Editing a nanobody against PTS sugar transporter subunit IIA from Sneathia

Target sequence: MYGVIVTAHGSLATGLESALKLVNGEMKNVKYCNFLETYTSEDIKEKIKKAIQELEDYEGIFILTDIMGGTPSNQAVLLSQNEKNIKVLGGVNFSMLYAAANAEGNMEVALKDILEEFKEVIGYFGQEEKSSEQALFSDGI

Starting nanobody: QVQLQESGGGLVQPGGSLRLSCAASGSLSDLYFVGWYRQPPGKQREWVATIMSRGGIDYADSVKGRFAISRDNAKNTVYLQMNDLKPEDTAVYYCNAGTRYGWSWGQGTQVTVSS

A model of the two together, with the target as the first chain:
């Protein structure tokens, strides 16, 4: 089982917490770090660092961020440089969080599975036609 | 992986200016962001500034108002203009970039502000 840290702008991290609680209950392996309007980059760095320390007993840590290159992501990448088995991801949504929080097995395999599940939740609920569009999407997999 | 090469470091007196360059081996349009970081002597690497592919710019509080990040897509280069340099700005400066394949780092360029 892996530790998970969600860090994102505003209250997005705790917003995702509220959704995960509803679906899966409390999860001790997940920590949440909001980057609030009044925070400096040092403030969010210290929150992420504390969360990493609280999760040190897990096999590894997935750090889920909202925006690649945003301040939470930049601090997470810096903090991961000297740590084995920390993976930083961008573009967090509920499905990414759910998959990471329940991840098992080899970390590289788990990372691949999280990223594949991420692709599966982006979709369009239109009526399908037997057409070249269906063949095109199959080729894109 | 995109390859990044920093240049423009050197020795400067307090109050002086330097412009750092980060040249990318591929197109900047394929990058989600480019950032500048620095590692002061005996300290951990710290974030300095980031420019996003869609135009967002942010700075660390310690450099806000003195440093300016910019990019030139035609030259595949990101710049860090550093003004009003102070001894505490002495560090090895690194650029990094994010792509769909992960993060890439440059080799670093030394900036020394000597009083």
């Amino acid at each position: 089982m892996y530790g998970v840290i969600v860090t994102a702008h505003g209250s997005l991290a705790t917003g995702l917490e509220s959704a995960l609680k509803l679906v899966n209950g409390e999860m001790k392996n997940v920590k949440y770090c909001n980057f609030l309007e009044t925070y400096t980059s040092e403030d969010i760095k210290e929150k992420i660092k504390k969360a990493i320390q609280e999760l040190e007993d897990y096999e590894g840590i997935f750090i889920l961020t909202d925006i690649m290159g945003g301040t939470p992501s930049n601090q997470a990448v810096l903090l991961s440089q000297n740590e084995k088995n920390i993976k930083v991801l961008g573009g967090v949504n509920f499905s990414m969080l759910y998959a990471a929080a329940n991840a098992e097995g080899n970390m590289e395999v788990a990372l691949k599975d999280i990223l594949e599940e991420f692709k599966e939740v982006i979709g369009y609920f239109g009526q399908e036609e037997k057409s070249s569009e269906q063949a095109l999407f199959s080729d894109g997999i | 992986q995109v390859q990044l090469q920093e240049s423009g470091g050197g020795l400067v007196q307090p109050g002086g200016s330097l412009r750092l360059s980060c040249a990318a081996s591929g197109s900047l349009s394929d990058l989600y962001f480019v950032g500048w970081y620095r590692q002061p002597p005996g300290k951990q690497r710290e974030w300095v500034a980031t420019i996003m592919s869609r135009g967002g710019i942010d700075y660390a509080d310690s450099v806000k108002g003195r440093f300016a990040i910019s990019r030139d897509n035609a030259k595949n280069t990101v710049y860090l203009q550093m003004n009003d340099l102070k001894p505490e700005d002495t560090a090895v400066y690194y650029c990094n970039a994010g792509t769909r394949y992960g993060w890439s780092w440059g080799q670093g360029t030394q900036v020394t502000v000597s009083s």

Residues are numbered sequentially along each chain, not by an antibody scheme. The site on the target comprises loop residues T40, I67, M68, G69, G70 and Q81 and helical residues S41, K45, T71, N74, Q75, V77, L78 and S80. The nanobody meets it with its CDR loops and with framework residues, including Y37, R45 and W47. All structures and effects described here come from computation, not experiment. Every edit is to the binder, and each variant is compared with the reference, the best design so far.

The first variant is T50K+G98Y+W103Y. In CDR2, T50 packs against target G69 and hydrogen-bonds to target N74, while in CDR3, G98 grazes target M68 and W103 rests on target V77. The combination is predicted to be deleterious, and no reliable pose emerges. Lysine and tyrosine may be too large for the spaces that threonine and glycine occupied.

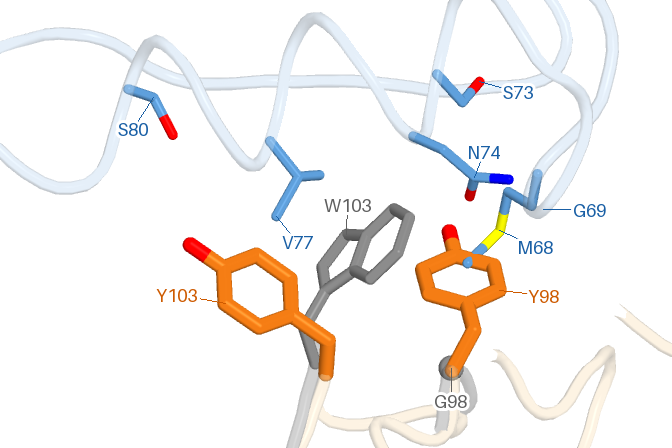
W103Y and G98Y near target M68 and V77, with the variant laid onto the earlier pose, old side chains gray, new ones orange and target residues blue. Each close-up shows one of several predicted models, with close polar atoms joined by dashes; a bond that most other predictions lack is treated as absent in the text.

In F33Y+D58N+W103R, the CDR1 residue F33 starts against target M68 and G69, D58 in CDR2 hydrogen-bonds to target T71, and W103 covers target V77. Computed binding goes down. The placement is uncertain, but a charged arginine is plausibly a poor partner for valine.

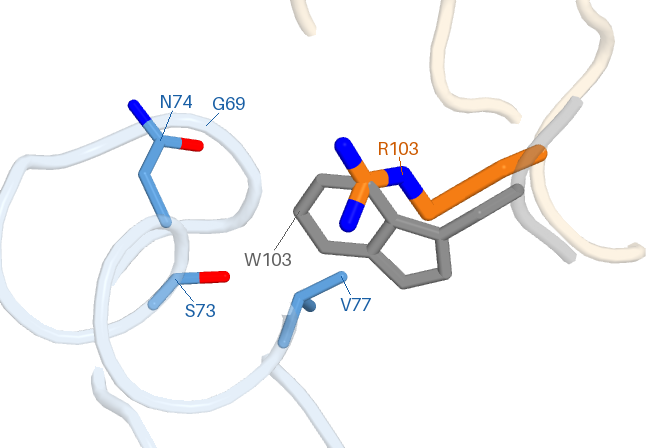
W103R near target N74 and V77.

F33Y+M52Y+Y101V again changes F33, together with M52 in CDR2, which also lies on target G69, and Y101 in CDR3, which has no lasting contact. This variant is less likely to bind, by the model. It has no dependable pose, so crowding by the tyrosines against the target loop is only a conjecture.

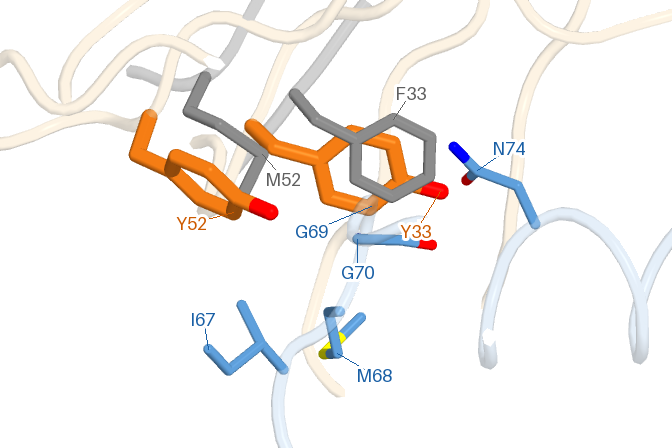
M52Y and F33Y beside target I67, M68 and G69.

F33Y+M52N+W103I alters the side chains lying on target M68, G69 and V77. It is predicted to be strongly beneficial and becomes the reference. The pose shifts, with Y33 on target G69, N52 hydrogen-bonded to the backbone of target M68, and I103 on target V77. Binder Y37 gains a hydrogen bond to the backbone of target N74, T50 adds packing on that residue, and R45 reaches target Q81. The smaller side chains at 52 and 103 may let the surfaces settle together. F33Y also appeared in the preceding two variants, so it does not ensure a gain.

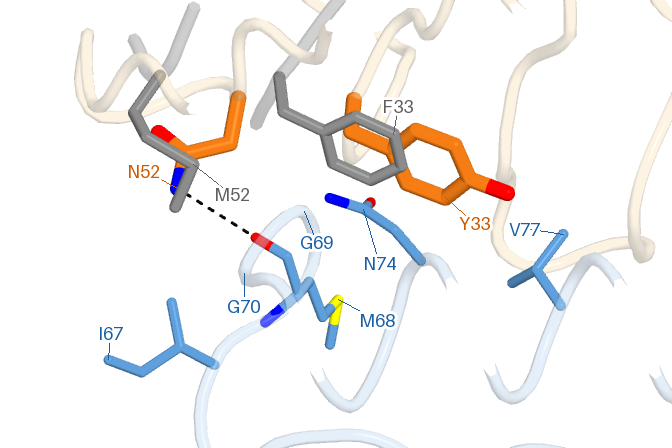
M52N and F33Y beside target M68, G69 and G70.

From this reference, Y33F+N96F+I103Y changes Y33 on target G69, I103 on target V77, and the CDR3 residue N96, which only brushes that valine. Computed binding falls sharply, and the model cannot place the binder with confidence. New rings at both 96 and 103 may overfill the space around the valine.

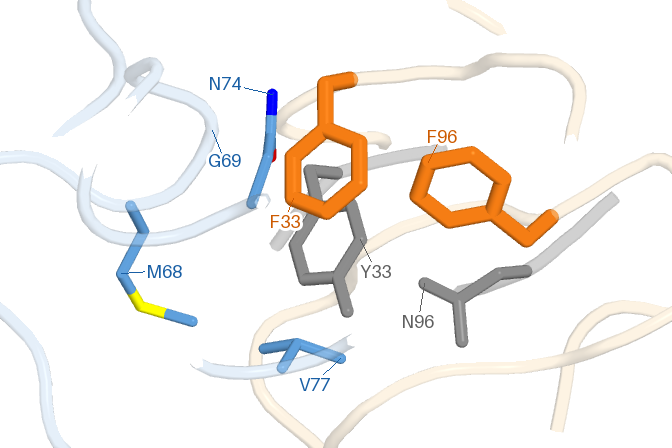
Y33F and N96F near target G69 and V77.

Y32M+Y33T+D58N replaces the CDR1 tyrosines, which pack on target M68 and G69 respectively, and D58, now hydrogen-bonded to both the side chain and backbone of target T71. The edits are expected to reduce affinity. M32 and T33 both lie on target M68, N58 loses the backbone bond, and binder W47 loses its packing on target S41. An amide has one accepting oxygen where a carboxylate has two, which may explain the missing bond.

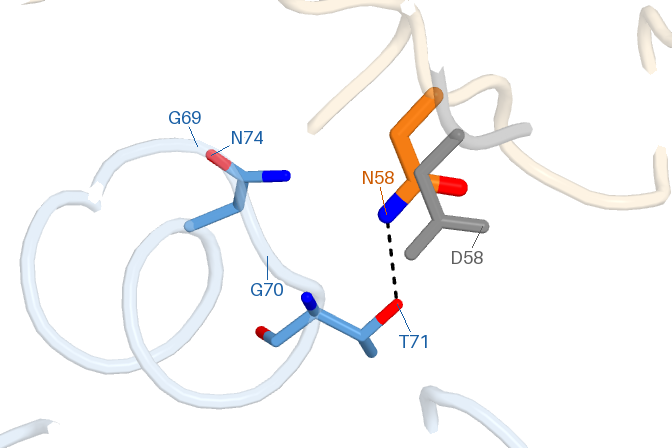
D58N beside target T71 and N74.

N52L+N96G+I103L edits the asparagine bonded to the backbone of target M68 and the pair of residues next to target V77. The predicted effect is strongly deleterious, with no trustworthy pose. A leucine side chain cannot form the hydrogen bond of N52, although glycine at 96 could also loosen CDR3.

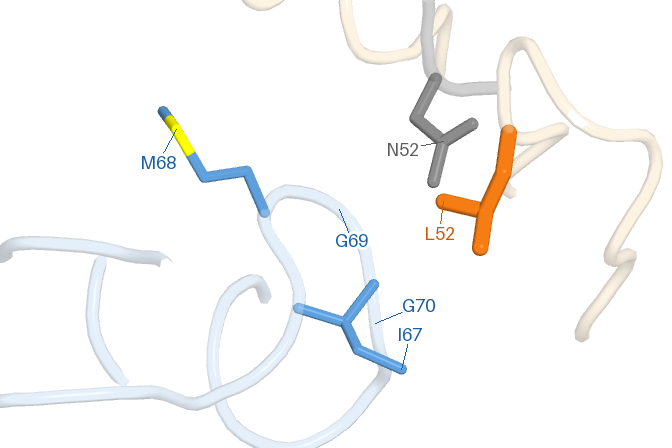
N52L beside target I67, M68 and G69.

In S29D+Y32L+S53L, only Y32 has a steady contact to begin with, on target M68; the serines in CDR1 and CDR2 have none. By the model, the variant is much less likely to bind. No convincing pose is found, and the old contacts do little to explain so large a loss.

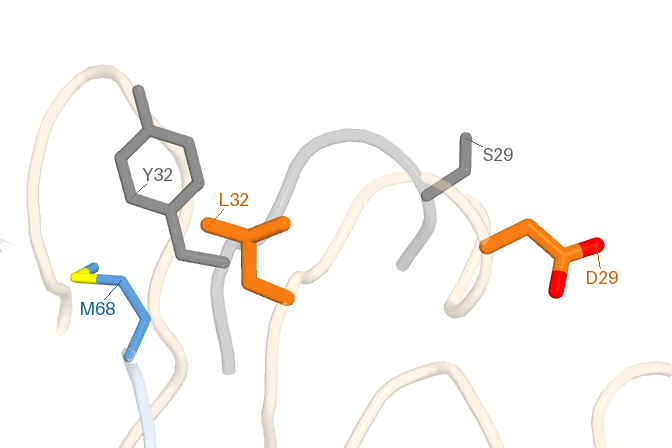
Y32L and S29D near target M68.

G56L+T99S+Y101D changes one CDR2 and two CDR3 residues, none in sustained contact with the target. Computed binding goes up markedly, and this becomes the reference. L56 lightly touches target I67, while S99 and D101 still make no steady contact. Leucine suits an isoleucine neighbor, but so slight a touch hardly explains the gain, and the three edits cannot be separated.

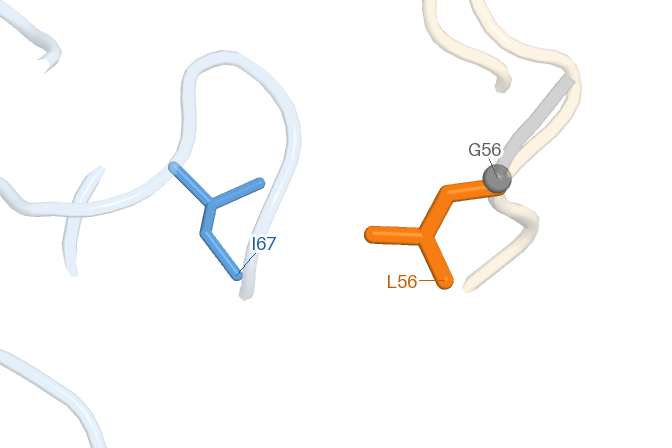
G56L beside target I67.

Y32L+Y33F+S99Q returns to the tyrosines on target M68 and G69 and to the noncontacting position 99. It is predicted to be deleterious. L32 still packs on target M68 and Q99 remains out of contact, but F33 leaves target G69 and merely grazes target V77. The tyrosine hydroxyl may help keep the ring against the loop.

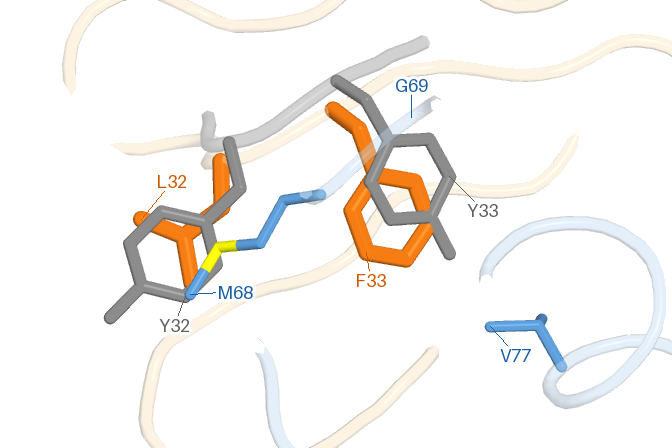
Y33F and Y32L near target M68, G69 and V77.

N52Y+D58E+I103E alters the hydrogen-bonding partners of target M68 and T71 and the packing partner of target V77. A large reduction in affinity is expected, and the pose is unresolved. The longer residues at 52 and 58 may overshoot their partners, and burying glutamate against valine is generally costly.

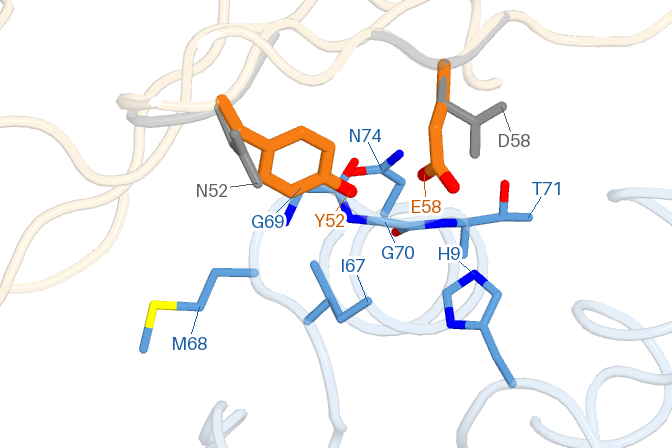
N52Y and D58E near target M68, G69 and T71, with the variant laid onto the earlier pose.

Y32G+Y33A+D58S shortens the side chains that meet target M68, G69 and T71. Computed binding drops steeply. G32 scarcely reaches target M68, A33 packs on it, and S58 hydrogen-bonds to target N74 and the backbone of target G69 in place of T71. These new bonds apparently cannot make up for the lost aromatic surface and the original bonds.

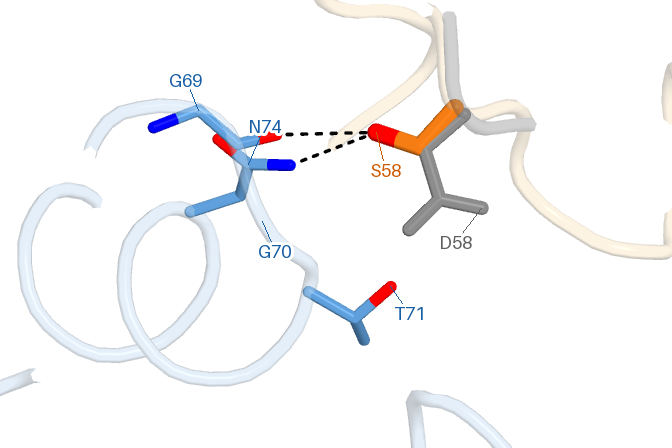
D58S near target G69, T71 and N74.

Y32D+N52E+L56S changes Y32 on target M68, N52 at that residue's backbone, and L56 at the edge of target I67. The model finds binding far less likely. The binder adopts a different pose, in which D32 brushes target S41, E52 hydrogen-bonds to target Q75, and S56 has no stable contact. Acidic groups probably suit the nonpolar side chains and backbone carbonyls of the target loop poorly.

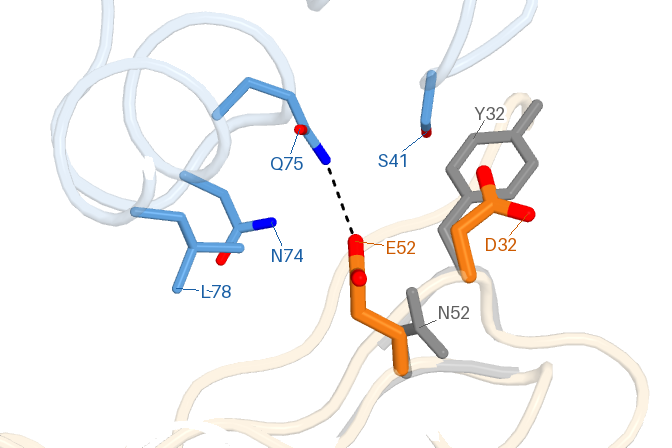
N52E and Y32D near target S41 and Q75, with the earlier binder laid onto the new pose.

N52P+N96D+I103F again edits the partner of the target M68 backbone and the residues beside target V77. It is predicted to be highly deleterious and yields no reliable pose. Proline cannot donate a hydrogen bond and may distort CDR2, while the added charge and ring may fit badly by the valine.

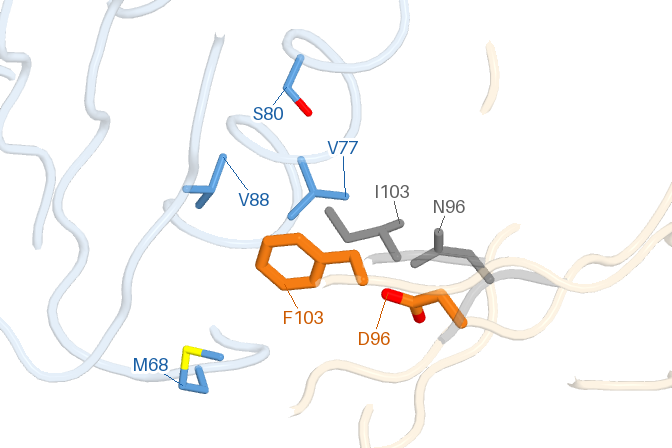
I103F and N96D near target V77 and S80.

Y32D+D58A+I103V replaces the residues contacting target M68, T71 and V77. Computed binding goes down greatly. The pose shifts, D32 and V103 keep only glancing contact with their partners, and A58 skims target G69, T71 and N74 without hydrogen bonds. Shorter side chains seem to loosen the fit across the site.

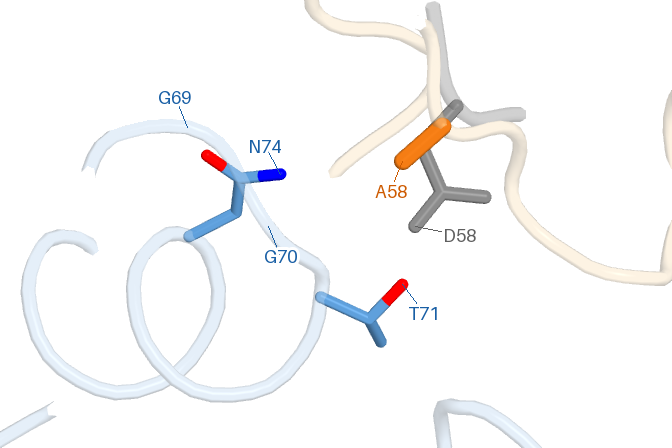
D58A near target G69, T71 and N74.

The best design overall carries F33Y+M52N+W103I and G56L+T99S+Y101D. It has a confidently modelled interface and is predicted to bind far better than the starting nanobody.

Final nanobody: QVQLQESGGGLVQPGGSLRLSCAASGSLSDLYYVGWYRQPPGKQREWVATINSRGLIDYADSVKGRFAISRDNAKNTVYLQMNDLKPEDTAVYYCNAGSRDGISWGQGTQVTVSS

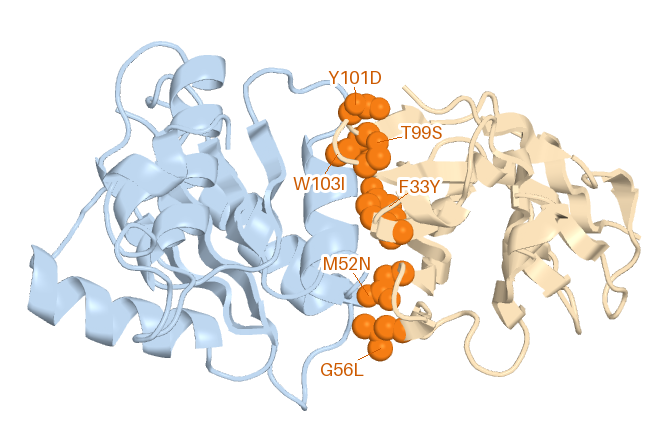
The whole final complex, with the target pale blue, the binder pale orange and side chains that differ from the start as orange spheres.

For this target, the predictions favor tyrosines at binder positions 32 and 33 over target M68 and G69, and compact hydrogen-bonding residues in CDR2: T50 for target N74, N52 for the backbone of target M68, and D58 for target T71. They favor isoleucine at 103 against target V77, and leucine at 56 accompanies a gain, though its role is uncertain. The framework supplies the rest, with Y37 on target N74 and L78, R45 on target L78 and Q81, W47 on target S41 and N74, D61 on target T40, and W105 on target Q81.

The predictions disfavor tiny or acidic residues at 32, bulky or nonpolar ones at 52, replacement of D58, and rings or charges at 103, where even leucine and valine appear only in poorer variants. Because every variant combines edits, these preferences are inferences from combinations, not proven effects of single residues.